Researcher: The site on this probable zinc-binding domain-containing protein from Aeoliella is made of loops that mix aromatic rings with charged and polar groups. How does a helical minibinder cover the rings while satisfying their polar neighbours?

The target: MGKKRKKPNYMRGNPYISRKKEREALSSYWRYSYLKTDVTDILEADISKQNRSWGARGYYIATLHVCRQCGKDFRFTAQEQKLWFEEYGFFIDAYPGCCLECRREKRKQKAIKHRYDAYQTEEDGKLSIDQCKELADLIMELFGPDLDEKKRNRYNHMMNRISREERE

The starting binder: SEFEEAIAFLEKLIKEHPSMSREEKLKYLRKAKKKTKNKILKVLIWHMIRDVKANGLSMKTLKLMLKSMKKEAAERQQ

Backbone model:
């Protein structure tokens, strides 16, 4: 049997870790063999910070996914995994179902709704003009453009207050 | 313990593995996941189901899981 051809350096994966550590990372990933990996993106892990019931991850290897929201391919990078598992406390086997863009949009919408909900118990007459502007924007962003009667009445009241102040 | 139950599950599956098809593995694992309240075993089965679908859940993989589970159990008793 002939001698196997060695891969060029550009094909060996992550050039920023030793070949020994690269081999350790790849061989230790048997638990996640059902995930598609990007071997060019590997980081060493701090297992003492991990939230796990069984087995630590000694390394993070980027994984490849399809966003269930928009259908685009995305990477769960080794750096993001380090944040998730060492800082944010996500369970070690977790991975995102949506790409970063779709996750950011969901967080934006949640923040908008949270600010809107803060106005839920406030009397309209006690709002400042800046608050009226914010509430009008929040109503339109969350529920527009086809507002139901209750949302439309409150939106119109905010706009009327804004218009009166601008004339004065 | 939860680790002892998971280890016993793996040992039984390793014994029965040579006679099981891919579909039999899935059926067995799904039933076991639904039945158990053991969180460690639920996580283990979660991985096994995914590996059955992707790779057929080989005897080699089962033995690696067992070795890993025994190591973790021993470390937590320290």
């Amino acid at each position: 049997m002939g001698k196997k051809r060695k891969k060029p350096n550009y094909m060996r994966g992550n050039p920023y870790i030793s070949r020994k550590k690269e081999r350790e990372a790849l061989s230790s990933y048997w638990r996640y063999s059902y995930l598609k990996t990007d071997v060019t993106d590997i980081l060493e892990a701090d297992i003492s910070k991990q939230n796990r019931s069984w087995g630590a991850r000694g390394y993070y290897i980027a994984t490849l996914h399809v966003c269930r929201q928009c259908g685009k391919d995305f990477r769960f990078t080794a750096q993001e995994q380090k944040l998730w598992f060492e800082e944010y406390g996500f369970f070690i086997d977790a991975y995102p179902g949506c790409c970063l863009e779709c996750r950011r949009e969901k967080r934006k919408q949640k923040a908008i709704k949270h600010r809107y909900d803060a106005y839920q118990t406030e009397e309209d007459g006690k709002l400042s003009i800046d608050q009226c502007k914010e509430l009008a924007d929040l109503i339109m962003e969350l529920f527009g453009p086809d507002l139901d009667e209750k949302k439309r009445n409150r939106y119109n009241h905010m706009m009327n207050r804004i218009s009166r102040e601008e004339r004065e | 313990s939860e680790f002892e139950e998971a280890i016993a599950f793996l040992e039984k599956l390793i014994k029965e593995h040579p006679s099981m098809s891919r579909e039999e593995k899935l059926k067995y694992l799904r039933k076991a996941k639904k039945k158990t309240k053991n969180k460690i075993l639920k996580v283990l089965i979660w991985h096994m189901i995914r590996d059955v679908k992707a790779n057929g859940l080989s005897m080699k993989t089962l033995k690696l899981m067992l070795k890993s589970m025994k190591k973790e159990a021993a470390e937590r008793q320290q």

Modeller: Every structure and binding outcome here is computed, not measured. The binder's helix 3 faces the target's Arg31 to Tyr34 and Asp93, while helix 4 lies against target Trp30 and Trp54. Each candidate is compared with the template, the best binder so far.

Researcher: Take the binder's leucine 64 to glutamine. That helix 4 leucine rests on target Trp30.

Modeller: The modelled interface deteriorates. Glutamine still touches Trp30, but binder Asn55 and Ser68 lose hydrogen bonds. A polar amide probably covers the ring less well.

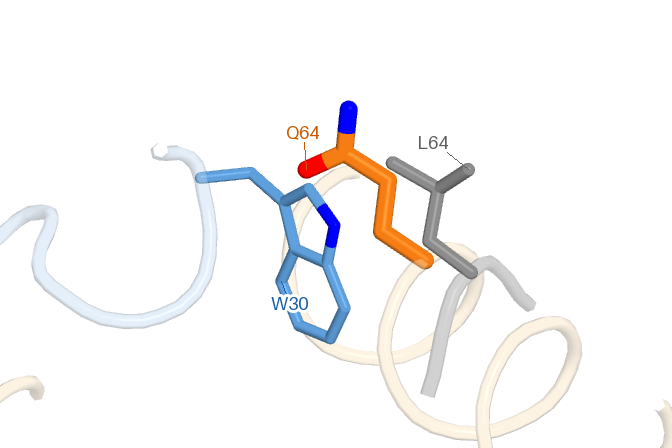
Leucine 64 to glutamine beside target Trp30, with the old side chain gray, the new one orange and target residues blue. Here and below, any dashes link polar atoms that lie close in one sampled model; some don't hold up in repeat predictions, and the text doesn't count them.

Researcher: What about tryptophan 46 to phenylalanine with aspartate 51 to asparagine, in helix 3? The tryptophan grazes target Tyr34, Asp93 and Tyr95; the aspartate hydrogen-bonds to target Ser33.

Modeller: Predicted binding is essentially unchanged. Phenylalanine stays peripheral, and asparagine keeps the Ser33 bond, which may explain the tolerance.

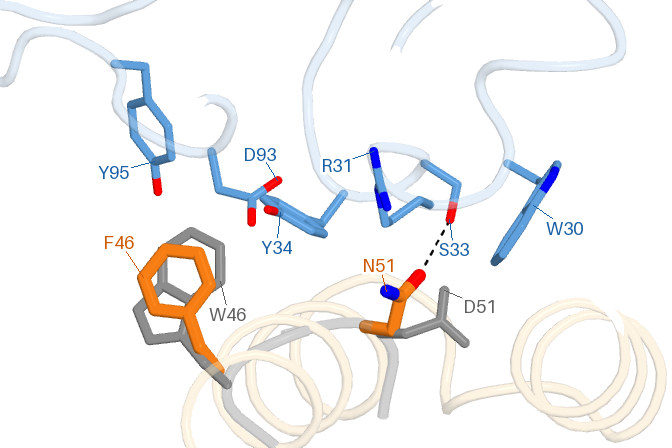
Tryptophan 46 to phenylalanine and aspartate 51 to asparagine, with target Ser33, Tyr34, Asp93 and Tyr95.

Researcher: And arginine 50 to asparagine? This helix 3 arginine lies against target Tyr34.

Modeller: The calculation has no real preference, so the template stays. Asparagine also meets Tyr34, suggesting that positive charge is dispensable here.

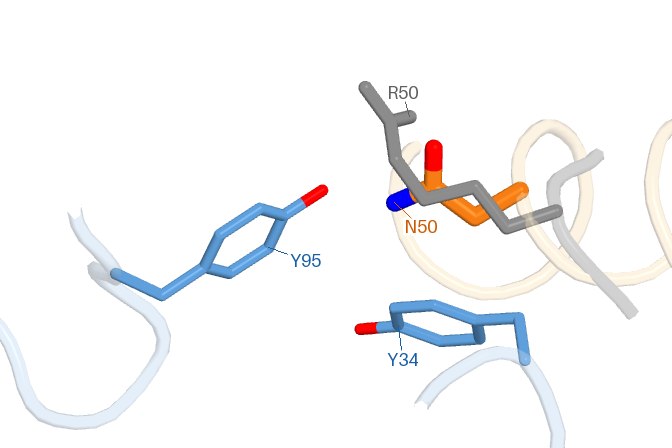
Arginine 50 to asparagine near target Tyr34 and Tyr95.

Researcher: Methionine 65 to glutamine? The methionine, in helix 4, contacts target Trp30.

Modeller: Predicted binding is far weaker, and no reliable binding arrangement emerges. The side chains are similar in size, so the ring probably needs methionine's nonpolar surface.

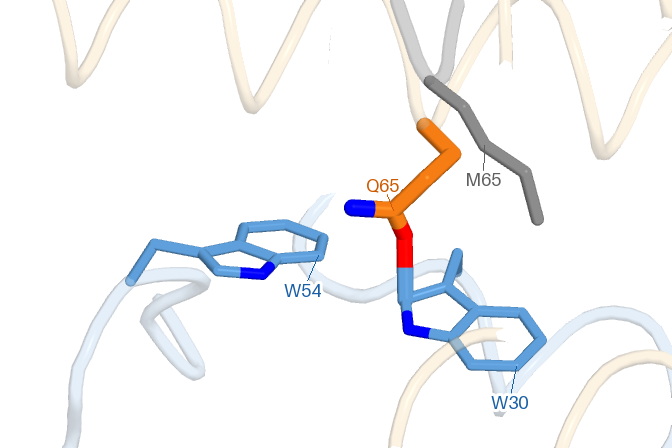
Methionine 65 to glutamine near target Trp30 and Trp54.

Researcher: Consider asparagine 55 to leucine with glutamate 72 to tryptophan. The asparagine hydrogen-bonds to target Ser33; the glutamate forms a salt bridge with target Arg52 and touches Trp54.

Modeller: The pair is strongly disfavored by the calculation, leaving the binder's placement uncertain. Neither newcomer can reproduce the old polar interaction, and either loss could be responsible.

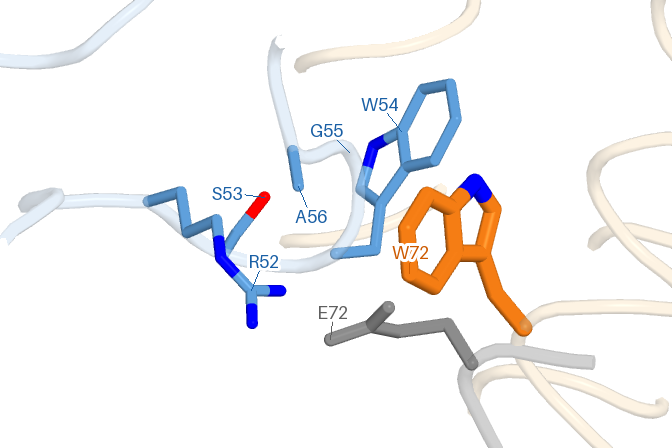
Glutamate 72 to tryptophan beside target Arg52 and Trp54.

Researcher: Leucine 64 to lysine with glutamate 72 to arginine? Those are the contacts with target Trp30, Arg52 and Trp54 again.

Modeller: This is expected to be a much weaker binder, with no dependable docking geometry. Arginine could repel Arg52, and lysine puts charge beside Trp30, but their effects cannot be separated.

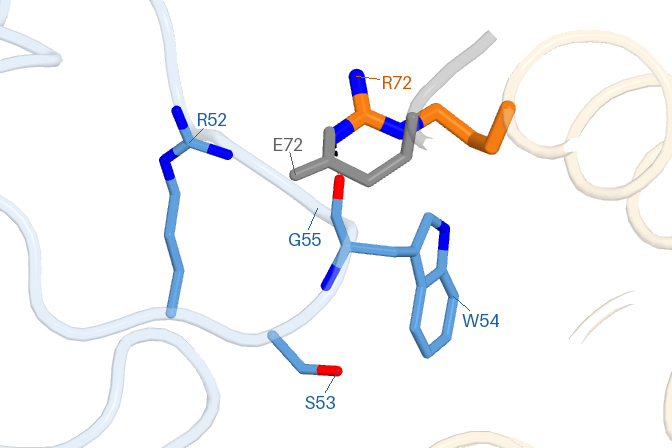
Glutamate 72 to arginine beside target Arg52 and Trp54.

Researcher: Arginine 50 to leucine, where the arginine meets target Tyr34?

Modeller: It is predicted to bind more weakly. Leucine keeps that contact, but binder Val43 leaves target Phe91 and binder Ser68 loses its bond to target Trp54. Since asparagine is tolerated, this position may prefer a polar side chain.

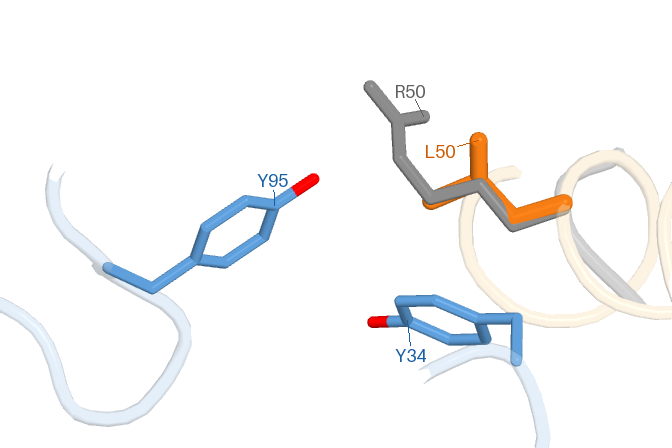
Arginine 50 to leucine near target Tyr34 and Tyr95.

Researcher: Asparagine 55 to leucine with methionine 69 to tryptophan? The asparagine bonds to target Ser33, and the helix 4 methionine leans on target Trp54.

Modeller: The modelled interface deteriorates sharply, and no convincing complex forms. Both candidates carrying Leu55 fare badly, which casts suspicion on it, though tryptophan's bulk could also contribute.

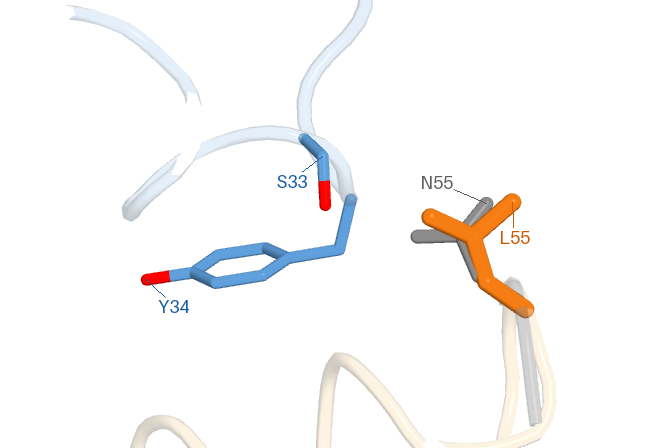
Asparagine 55 to leucine near target Ser33 and Tyr34, with the variant laid onto the template's pose.

Researcher: Histidine 47 to asparagine with alanine 54 to glycine, in helix 3? The histidine hydrogen-bonds to the target's Tyr34, Asp93 and Arg31 backbone, and touches Tyr32 and Trp54. The alanine sits against Tyr34.

Modeller: Predicted binding is much weaker. Asparagine touches target Trp30 and Arg31 but retains only the Asp93 hydrogen bond, while glycine makes no lasting contact. The thinner network could matter, as could glycine's tendency to loosen helices.

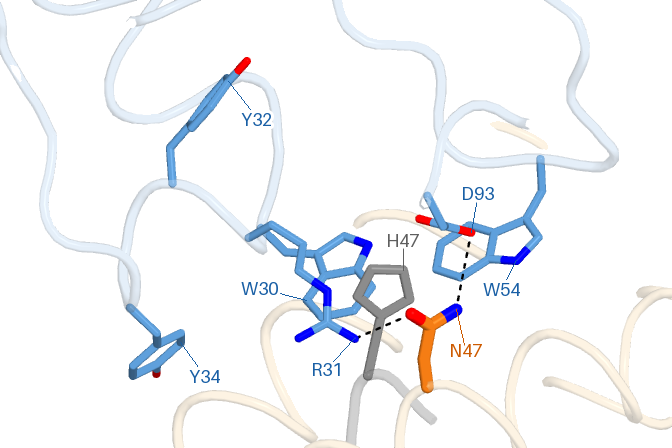
Histidine 47 to asparagine among target Arg31, Tyr32, Tyr34 and Asp93.

Researcher: Tryptophan 46 to tyrosine? The tryptophan only brushes target Tyr34, Asp93 and Tyr95.

Modeller: The calculation disfavors it. Tyrosine brushes the same residues, so the local contacts offer no explanation. Elsewhere, binder Asn55 loses its bond to target Ser33 and binder Leu64 leaves target Trp30.

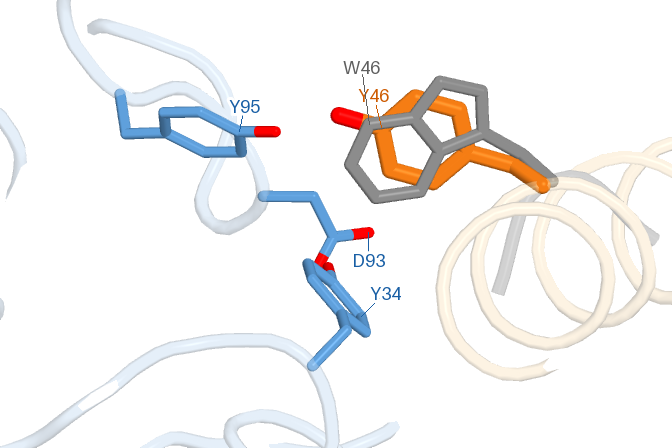
Tryptophan 46 to tyrosine near target Tyr34, Asp93 and Tyr95.

Researcher: Methionine 69 to phenylalanine, where the methionine contacts target Trp54?

Modeller: The modelled interface improves, and this becomes the template. Phenylalanine keeps the Trp54 contact while binder Leu44 and Glu72 give theirs up, and binder Trp46 settles against target Asp93. The new side chain may simply fit the tryptophan's surface better.

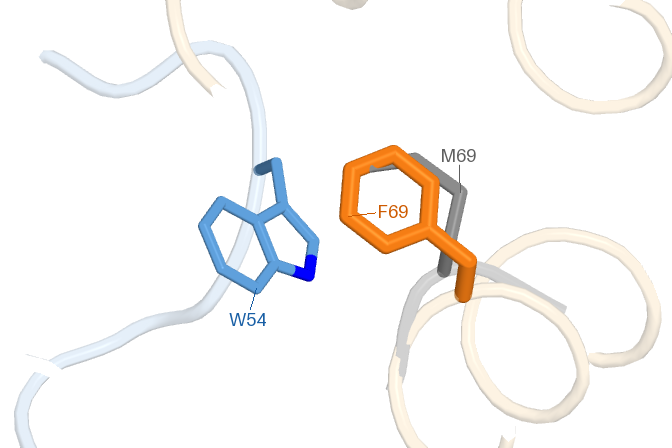
Methionine 69 to phenylalanine beside target Trp54.

Researcher: Aspartate 51 to asparagine by itself? The aspartate bonds to target Ser33.

Modeller: This is expected to be a weaker binder. Asparagine holds that bond and adds contact with target Tyr34, but binder Asn55 loses its own Ser33 bond. The same substitution is neutral alongside Phe46 on the starting template, so its cost apparently depends on context.

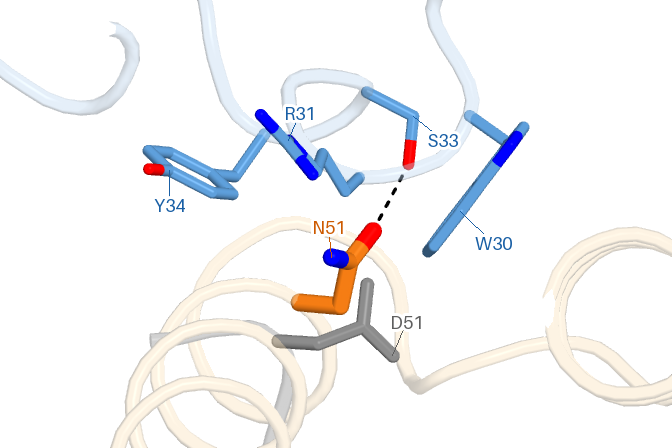
Aspartate 51 to asparagine near target Ser33 and Tyr34.

Researcher: Valine 43 to threonine with threonine 61 to methionine? The helix 3 valine touches target Phe91; the helix 4 threonine hardly reaches target Trp30.

Modeller: The pair is predicted to bind more tightly and joins Phe69 in the template. Thr43 contacts both Phe91 and target Trp54, and the longer Met61 lies against Trp30. Fuller coverage of the rings plausibly helps, though neither substitution can take sole credit.

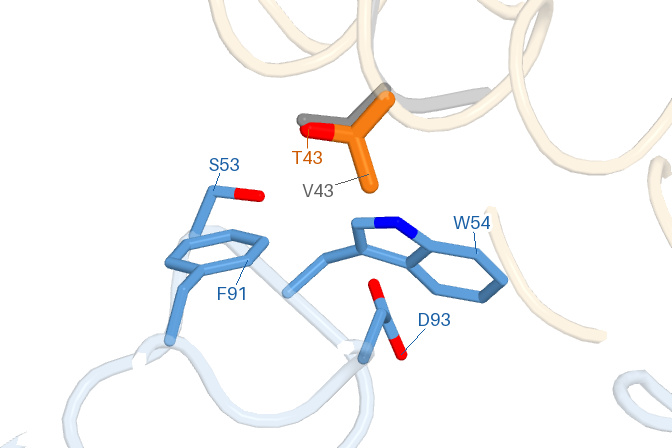
Valine 43 to threonine near target Trp54 and Phe91.

Researcher: Histidine 47 to leucine with arginine 50 to phenylalanine? The histidine bonds to target Arg31, Tyr34 and Asp93; the arginine touches Tyr34 and now bonds to target Tyr95.

Modeller: The calculation heavily disfavors this and finds no trustworthy placement. Neither new side chain can make those hydrogen bonds, probably leaving polar target groups unsatisfied.

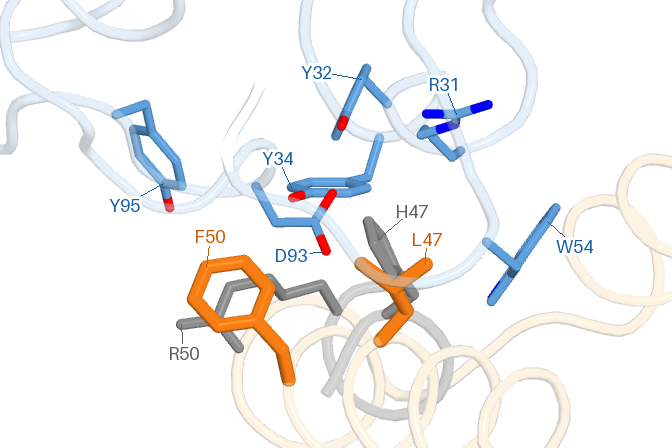
Histidine 47 to leucine and arginine 50 to phenylalanine, with target Arg31, Tyr34, Asp93 and Tyr95.

Researcher: Isoleucine 40 to leucine? This helix 3 residue rests on target Ser53.

Modeller: Predicted binding holds about level, and the template keeps isoleucine. Leucine reaches target Trp54 too, as do binder Ser68 and Glu72, so extra contacts need not mean a better design.

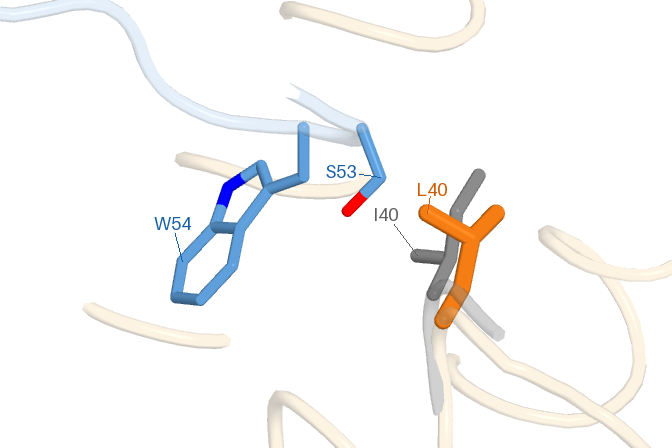
Isoleucine 40 to leucine beside target Ser53 and Trp54.

Researcher: Threonine 43 to isoleucine with histidine 47 to glutamine? The threonine touches target Trp54 and Phe91; the histidine links target Arg31, Tyr34 and Asp93.

Modeller: It is predicted to bind far more weakly, without a well-defined complex. Glutamine can hydrogen-bond but may lack the histidine ring's geometry. Isoleucine could also be at fault.

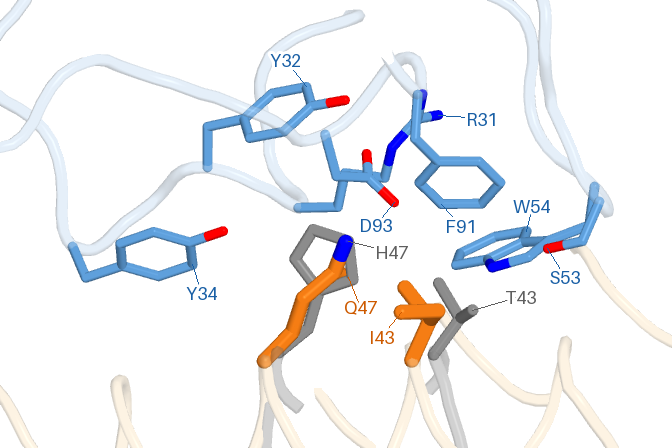
Threonine 43 to isoleucine and histidine 47 to glutamine near target Arg31, Tyr34, Phe91 and Asp93, with the variant laid onto the template's pose.

Researcher: Lysine 39 to leucine? The lysine, in helix 3, scarcely meets target Ser53.

Modeller: The modelled interface deteriorates greatly. Leucine makes closer contact with Ser53, which does not explain so large a decline.

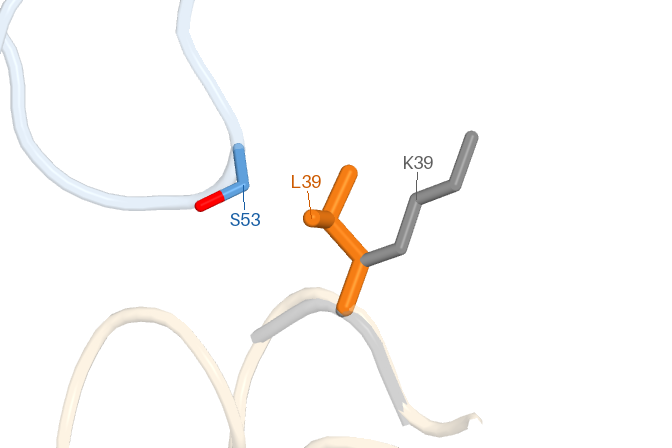
Lysine 39 to leucine beside target Ser53.

Researcher: Serine 68 to glutamate with phenylalanine 69 to valine, in helix 4? The serine touches target Trp30, the phenylalanine target Trp54.

Modeller: Predicted binding is stronger, and both enter the template. Glu68 and Val69 lie against Trp30, joined by binder Leu44, while binder Glu72 returns to Trp54. Binder Met61 leaves Trp30, and Thr43 leaves target Phe91. Repacking around the tryptophans may explain the gain, which belongs to the pair.

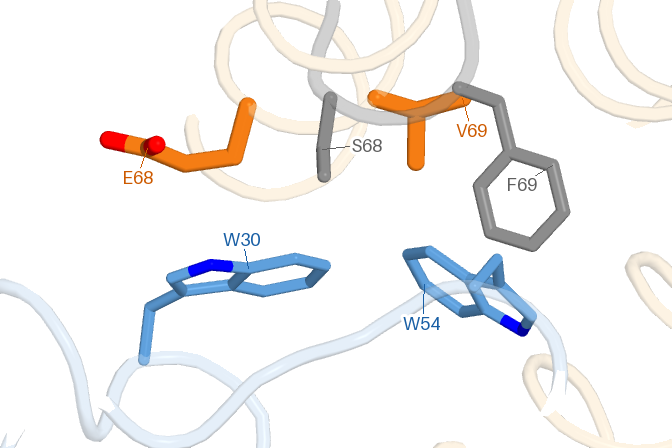
Serine 68 to glutamate and phenylalanine 69 to valine, with target Trp30 and Trp54.

Researcher: Which design is best overall?

Modeller: That one, carrying Thr43, Met61, Glu68 and Val69. Its interface is confidently modelled, and it is expected to be a much stronger binder than the starting design.

Its sequence: SEFEEAIAFLEKLIKEHPSMSREEKLKYLRKAKKKTKNKILKTLIWHMIRDVKANGLSMKMLKLMLKEVKKEAAERQQ

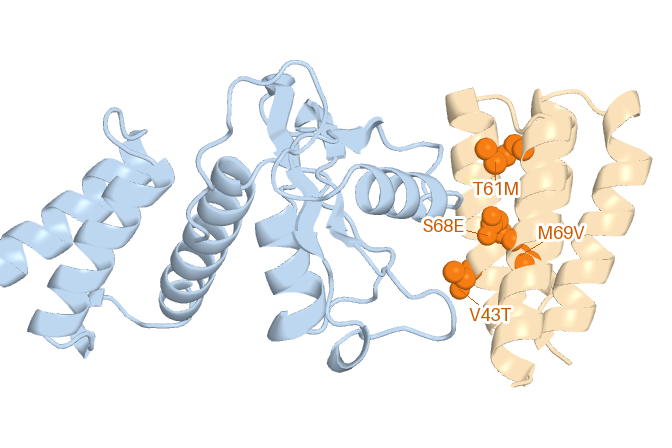
The final complex, with the target pale blue, the binder pale orange and side chains that differ from the start as orange spheres.

Researcher: So what does this target want from a binder?

Modeller: The predictions favor a polar centre beside well-covered tryptophans. Binder His47 bonds to the target's Arg31 backbone, Tyr34 and Asp93, and every candidate replacing it fares much worse, though always with a second substitution. Binder Asp51 and Asn55 supply hydrogen bonds to target Ser33, and position 50 suits a polar residue against target Tyr34.

Target Trp30 appears to want nonpolar surface, supplied by binder Met65, Leu44 and Val69, with Glu68 alongside. Position 69 need not be aromatic, at least beside that glutamate. Target Trp54 is covered by binder Phe3, Ile40, Glu72 and Arg76.

The calculations argue against glutamine at binder positions 64 or 65, leucine at 39 or 50, tyrosine at 46 and, less conclusively, replacing Asn55 or Glu72. They favor nonpolar packing on the tryptophans while the hydrogen-bonding groups stay in place.